The target is an ArdC-like ssDNA-binding domain-containing protein from Aliarcobacter butzleri: MKTNVERMYLESLENAMGQIKFPEAQAQINKVTGRSYRRLNQLILIAKQRELNSKCNQWVTKEQLEELGLKVKEKEFGTQLFSFKLKDIENSNLKEKVYSYYTVYNLEQLEKINTRKAS

The starting binder is a nanobody, numbered sequentially along its chain: QVQLQESGGGLVQTGGSLRLSCKASGRYPSLILMAWSRQAPGKQREFVASIMYVFDIAYYSGSVKGRFTVSRDNAKETVYLQMNDLKPEDSAVYYCAALVLLDARGRSPFHLYWGRGTQVTVSS

Backbone model:
């Protein structure tokens, strides 16, 4: 029950924030796709960038690390974002949001996978 | 963990004004936004206003837009709600909320903390 009230409140906040444009200079993007994050995910990443004291606004997913030949630096932690899909409710014209979570990293949290040790 | 303390509630006549404050304390690695909500007896808690930590961008529910102003004191981690032209339907317990980023080991990207609330009563 408490999780339902919190979920409804957070969804209301997310919808309200979806109408707010973020300054382009602070817009967070996925480096691989070039797409900007939206709504609450954008705010989460702006806050995380400030926490990292980073000037980089580019992020990659955990899955994209291998594509780029990158690994996470020691003692760095990713940032969890969320996405949702609208899923049809059986025997109804109604839809419901189904949430899932995924992890991203700022480029400054990453280093190249070395084939030679120590540099 | 975030601890929130509201203050500034009280009794006021219709048309009057009040200023609420909420101080955030404790350990919070990434505070994303602070918000105000309210709950009248027998009703669900409803959103009132929010301010994003990084931009001082404010958002208001339709019922308070133009009458209420949310603001933030960066130095003190304090958020304010200036309530003008108060009406009896504004009577409620007003809650401060803080949205804090969790690390990737959590099951959710954030957590919403609530204060204990402060009563606002608007008389005719």
């Amino acid at each position: 029950m408490k999780t339902n009230v919190e979920r409804m409140y957070l969804e209301s906040l997310e919808n309200a924030m979806g109408q707010i444009k973020f300054p382009e200079a602070q817009a967070q993007i996925n480096k691989v796709t070039g797409r900007s994050y939206r709504r609450l995910n954008q705010l989460i990443l702006i806050a995380k960038q400030r926490e990292l004291n980073s000037k980089c606004n580019q992020w990659v997913t955990k899955e994209q690390l291998e594509e780029l030949g990158l690994k996470v630096k020691e003692k760095e932690f990713g940032t969890q974002l969320f996405s949702f899909k609208l899923k049809d409710i059986e025997n109804s014209n109604l839809k419901e949001k189904v949430y899932s979570y995924y992890t991203v990293y700022n480029l400054e949290q990453l280093e190249k996978i070395n084939t030679r040790k120590a540099s | 963990q975030v601890q929130l303390q509201e203050s500034g509630g009280g009794l006021v006549q219709t048309g009057g004004s009040l200023r609420l404050s909420c101080k955030a304390s404790g350990r919070y690695p990434s505070l994303i936004l602070m918000a105000w909500s309210r709950q009248a007896p027998g009703k669900q808690r409803e959103f009132v206003a929010s301010i994003m930590y990084v931009f001082d961008i404010a958002y208001y529910s339709g019922s308070v837009k133009g009458r209420f102003t949310v603001s933030r004191d960066n130095a003190k981690e304090t958020v304010y709600l200036q309530m003008n032209d108060l009406k009896p339907e504004d009577s409620a317990v007003y809650y401060c909320a803080a949205l804090v980023l969790l690390d990737a080991r959590g099951r959710s990207p954030f957590h919403l903390y609530w204060g204990r609330g402060t009563q606002v009563t608007v008389s005719s």

The target site combines hydrophobic helix residues (Y9, L13, L43, I44) with charged ones (K48, E51), a loop carrying I20 and F22, and a strand around Q80 and F82. All structures and outcomes here are computed, not measured, and real binding may differ. Each step makes replacements in the template, the best binder so far, and is compared with it.

## Step 1

Problem: Are M to A at position 52 (CDR2) and S to D at 108 (CDR3) predicted to weaken or strengthen binding?

Solution: They strengthen predicted binding, and both enter the template. Binder A52 keeps target L43 but gives up M17 and I20. Position 108 trades a backbone hydrogen bond to target Q80 for a salt bridge with K2, which may outweigh the lost packing.

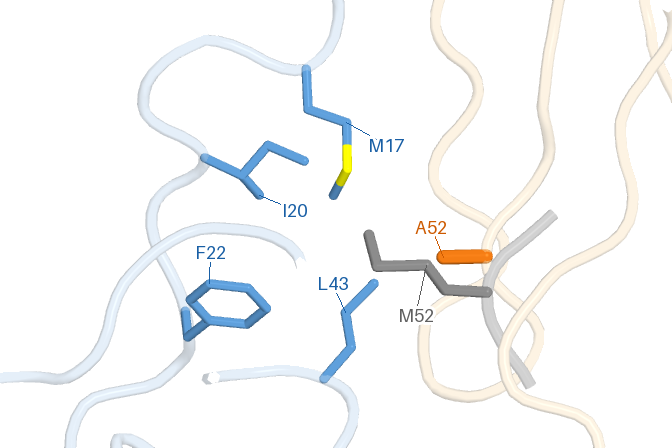
M to A at position 52 near target M17, I20 and L43, with the old side chain gray, the new orange and the target blue. Dashes in these pictures mark polar contacts in a single prediction; the discussion ignores those that don't recur across predictions.

## Step 2

Problem: Do P to R at position 109 and F to W at 110, both in CDR3, leave modelled binding better or worse?

Solution: Neither; it looks about equal, so the template stays. Binder W110 retains target K2, I44 and F82, adding L10 and a hydrogen bond to Q80's backbone. Binder R109 only grazes Q80, where proline rested, so gain and loss may cancel.

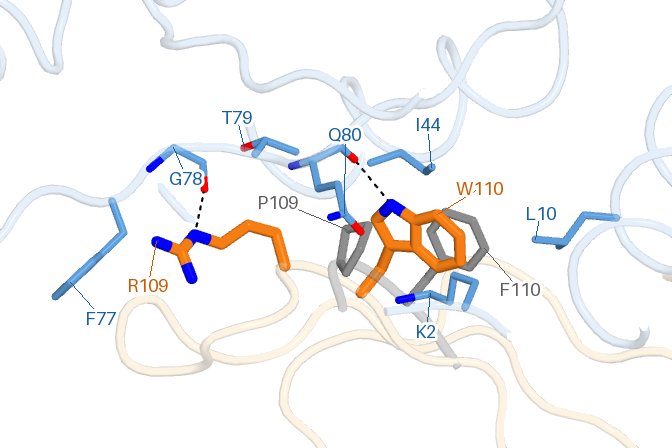
P to R at position 109 and F to W at 110, with target K2, L10, I44 and Q80.

## Step 3

Problem: With F to L at position 110 and H to R at 111 (CDR3), is the predicted binder stronger or weaker?

Solution: Neither; it is equivalent in the model. Leucine loses target K2 but still covers I44 and F82, suggesting that aromaticity is optional. Position 111 goes from brushing target E6 to making no steady contact.

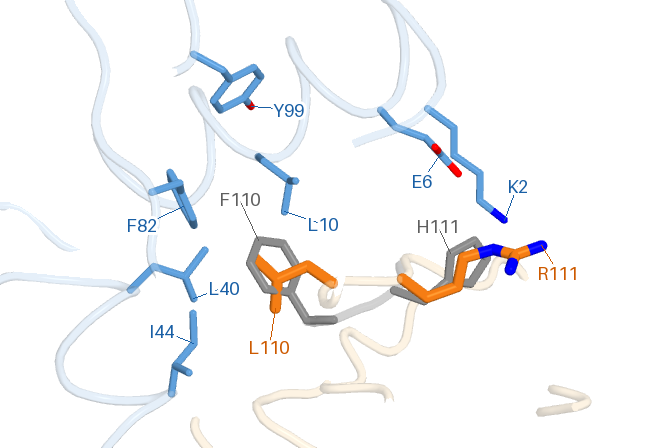
F to L at position 110 and H to R at 111, with target E6, I44 and F82.

## Step 4

Problem: How do I to R at position 57 (CDR2) and L to M at 112 (CDR3) change expected binding?

Solution: They erode it in the prediction. Methionine meets target Y9 as leucine did. Arginine, like isoleucine, skims target I20, and now also K21 and F22. Its positive charge near K21 may be unwelcome, but these faint contacts settle little.

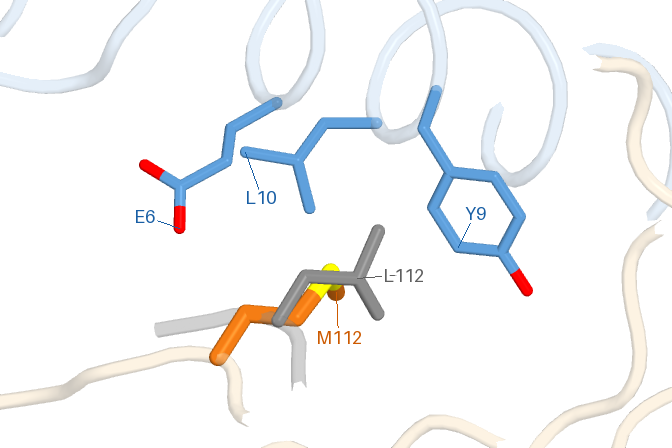
L to M at position 112, with target E6, Y9 and L10.

## Step 5

Problem: Do V to G at position 54 (CDR2) and D to Y at 108 weaken or strengthen computed binding?

Solution: Neither; it is steady. Glycine gives up valine's contacts with target I46 and R50. Tyrosine exchanges the salt bridge with target K2 for packing against M1 and Y101, which perhaps compensates.

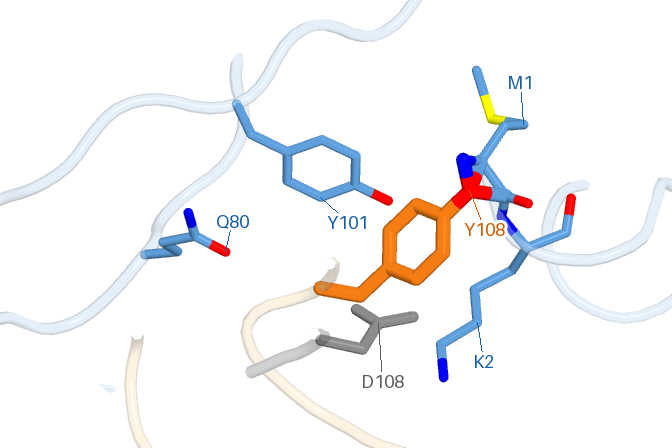
D to Y at position 108, with target M1, K2 and Y101.

## Step 6

Problem: Is predicted binding better or worse after L to D at position 33 (CDR1), Y to V at 59 (CDR2) and L to G at 112?

Solution: Far worse, and the binder cannot be placed reliably. In the template, position 33 meets target L13, 59 meets A16 and M17, and 112 meets Y9. Adding charge and removing bulk along this hydrophobic face probably both hurt.

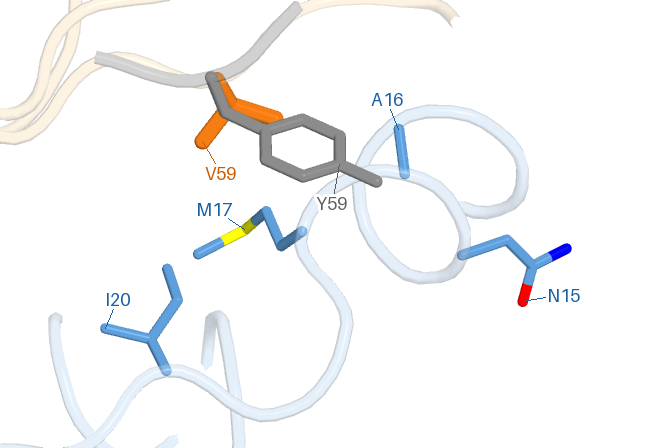
Y to V at position 59, laid onto the template's pose, near target A16, M17 and I20.

## Step 7

Problem: Do V to M at position 54 and R to K at 105 (CDR3) make a stronger or weaker predicted binder?

Solution: A weaker one, with an uncertain modelled position. Binder V54 lay against target I46 and R50, and binder R105 against F77. The longer methionine may fit poorly, but there are no dependable new contacts to show it.

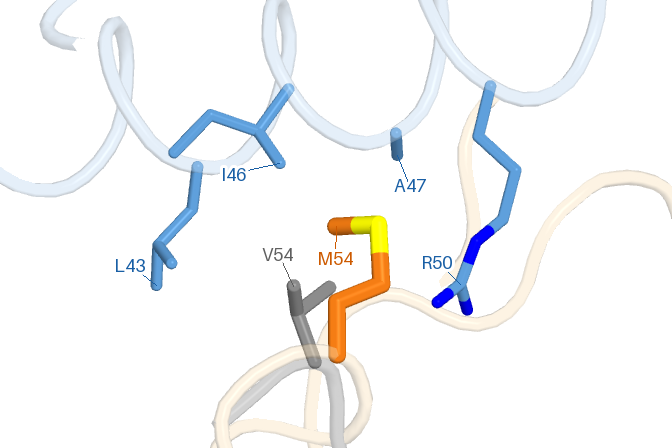
V to M at position 54, with target L43, I46, A47 and R50.

## Step 8

Problem: What do R to G at position 105 and F to P at 110 do to modelled binding?

Solution: They leave it about as is. Glycine keeps only a light touch on target F77, so arginine seems dispensable. Proline loses target K2 yet holds I44 and F82, as the other hydrophobic residues tried here do.

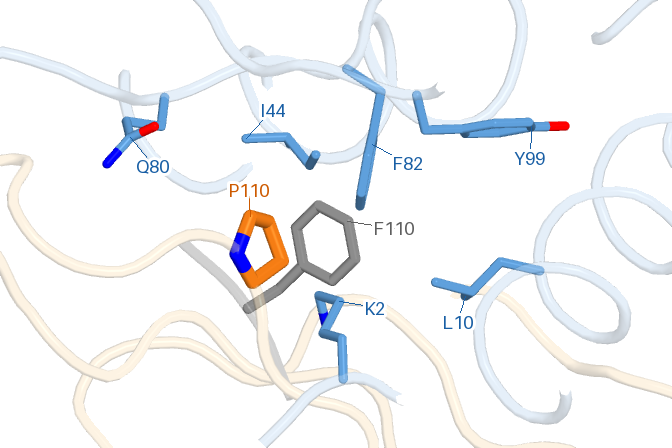
F to P at position 110, with target K2, I44 and F82.

## Step 9

Problem: Should we expect I to F at position 32 (CDR1), S to R at 50 (CDR2) and R to L at 107 (CDR3) to weaken or strengthen binding?

Solution: They greatly weaken predicted binding, and no trustworthy placement emerges. Binder I32 sat against target L43 and I44, while binder S50 and R107 grazed L13 and Q80, respectively. Larger side chains at 32 and 50 may crowd the helices.

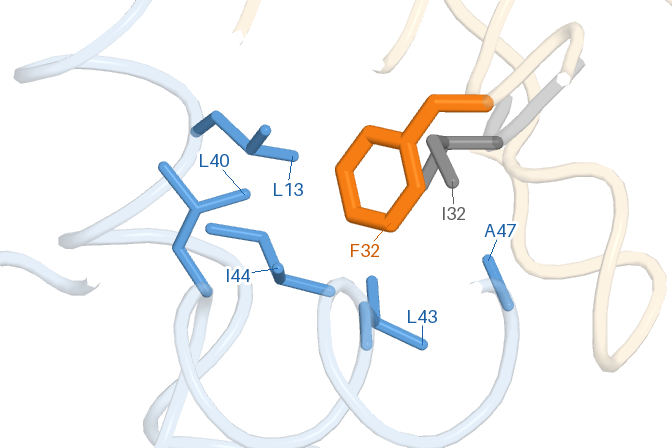
I to F at position 32, with target L13, L43 and I44.

## Step 10

Problem: Do L to N at position 101 (CDR3) and R to G at 107 leave computed binding better or worse?

Solution: Worse, the model predicts. Position 101 shifts from target K48 to I44, a poor partner for a polar amide. Position 107 loses its slight contact with target Q80, and glycine may loosen the loop. Either could be responsible.

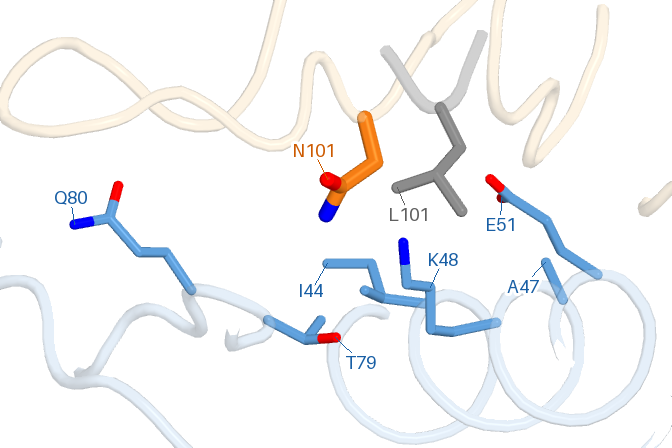
L to N at position 101, with target I44, K48 and E51.

## Step 11

Problem: Is the variant with L to A at position 101 and L to F at 112 predicted to be stronger or weaker?

Solution: Neither; its modelled binding is equivalent. Alanine leaves target K48 and just reaches I44, so bulk at 101 seems optional. Phenylalanine keeps target Y9 and adds E6, without a net benefit.

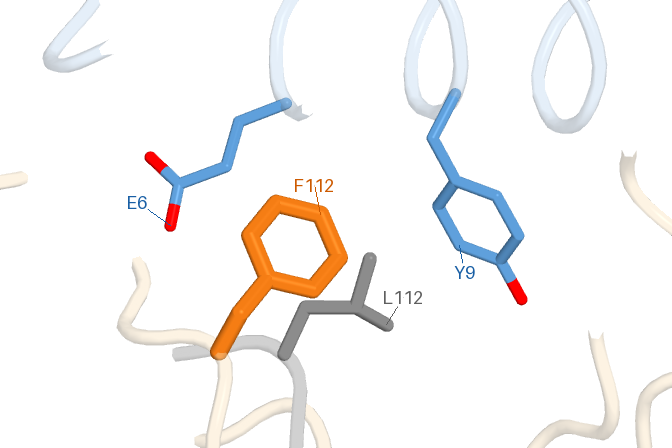
L to F at position 112, with target E6 and Y9.

## Step 12

Problem: How do S to T at position 50 and F to W at 110 affect expected binding?

Solution: The prediction hardly moves. Threonine's extra methyl firms up a faint contact with target L13, and tryptophan again adds L10 and a hydrogen bond to Q80's backbone. More contact need not improve a design.

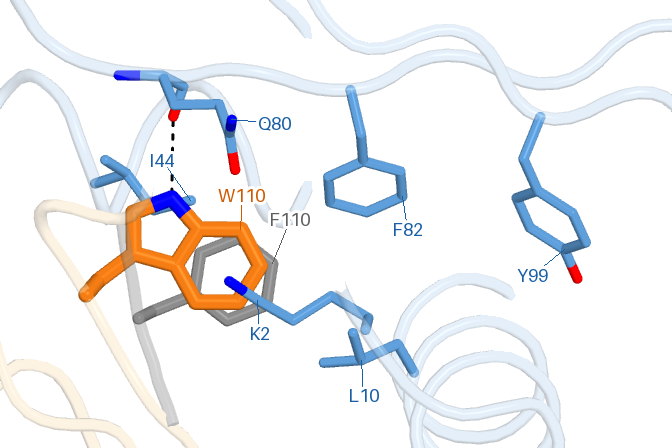
F to W at position 110, with target L10, I44, Q80 and F82.

## Step 13

Problem: Do F to L at position 55 (CDR2) and P to V at 109 weaken or strengthen modelled binding?

Solution: They strengthen it in the model, and both join the template. Leucine keeps target F22 and I46, exchanging P23 and Q26 for hydrophobic L43. Valine still meets target Q80. Binder D108 now forms a salt bridge with target K48 and a backbone hydrogen bond with G78, though it nears like-charged E51. Removing proline may let CDR3 settle differently.

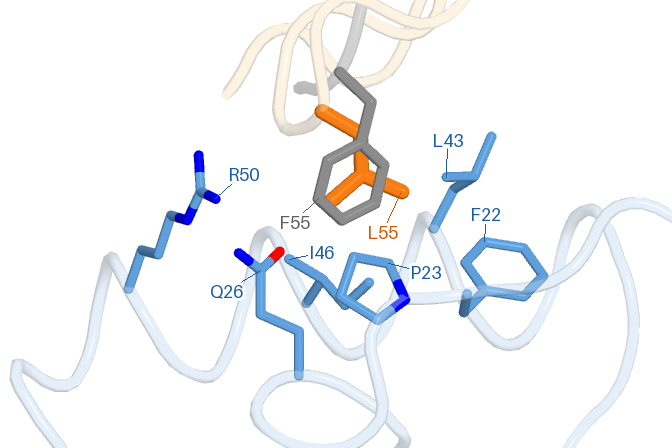
F to L at position 55, with target F22, Q26, L43 and I46.

## Step 14

Problem: Is predicted binding better or worse with S to R at position 30 (CDR1), A to I at 52 and V to I at 54?

Solution: Better, so all are carried forward. Arginine turns a hydrogen bond with target E51 into a salt bridge, despite nearby K48. Binder I52 keeps target L43 and regains M17 and I20. Binder I54 retains target L43, I46 and A47 and adds packing against R50. Charge pairing and fuller hydrophobic contact plausibly both help.

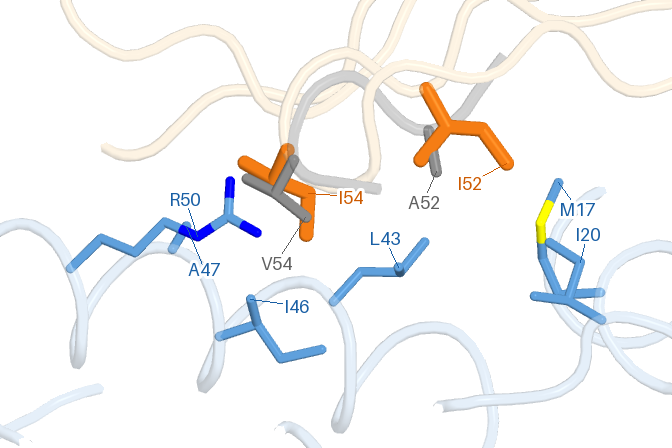
A to I at position 52 and V to I at 54, with target M17, I20, L43 and R50.

## Step 15

Problem: Do Y to L at position 59 and D to H at 108 give a stronger or weaker predicted binder?

Solution: A far weaker one, by the model. Leucine touches target M17 and I20 but lacks the hydroxyl that bonded to A16's backbone. Histidine keeps the backbone bonds to target G78 and Q80 and gains F77, but the K48 salt bridge becomes a hydrogen bond. These polar losses may explain the drop.

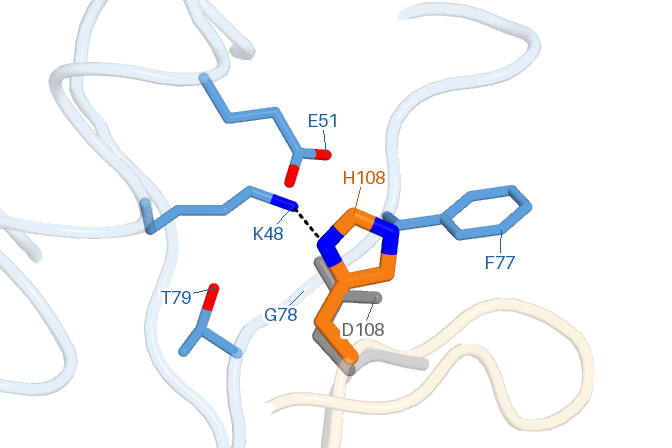
D to H at position 108, with target K48, E51, F77 and G78.

## Step 16

Problem: How do L to F at position 55 and R to L at 107 change computed binding?

Solution: They erode it in the prediction. Phenylalanine adds target A25 and I46 to F22 and L43, while binder I52 slips off I20. Leucine at 107 lies along target G78, T79 and T103 but cannot make arginine's hydrogen bond to T103. Either change could be the cost.

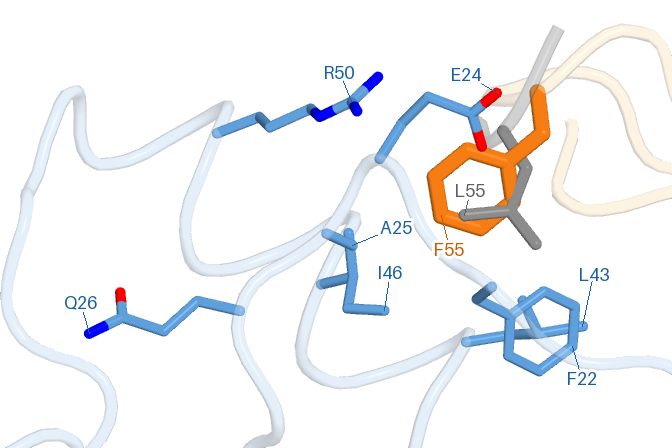
L to F at position 55, with target F22, A25, L43 and I46.

## What the predictions favor

The best design comes from step 14, combines its replacements with those retained from steps 1 and 13, and is predicted to bind far better than the start: QVQLQESGGGLVQTGGSLRLSCKASGRYPRLILMAWSRQAPGKQREFVASIIYILDIAYYSGSVKGRFTVSRDNAKETVYLQMNDLKPEDSAVYYCAALVLLDARGRDVFHLYWGRGTQVTVSS

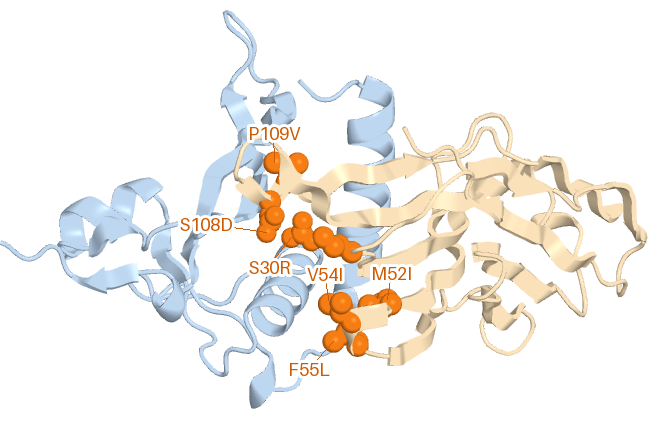
The final complex, target pale blue and binder pale orange, with side chains that differ from the start as orange spheres.

The predictions favor branched hydrophobic residues at binder positions 32, 52, 54 and 55, covering target L43 and its neighbours, and valine at 109 against Q80. Binder 110 accepts hydrophobic residues of varied size against target I44 and F82, while binder L112 and framework W114 cover Y9.

Around this core, they favor binder R30 paired with target E51, D108 with K48, Y59 with A16's backbone and R107 with T103. Avoid charge or large side chains facing target L13, stripping bulk from positions 59 and 112, and replacing R107. Because replacements always come in groups, each preference remains an inference.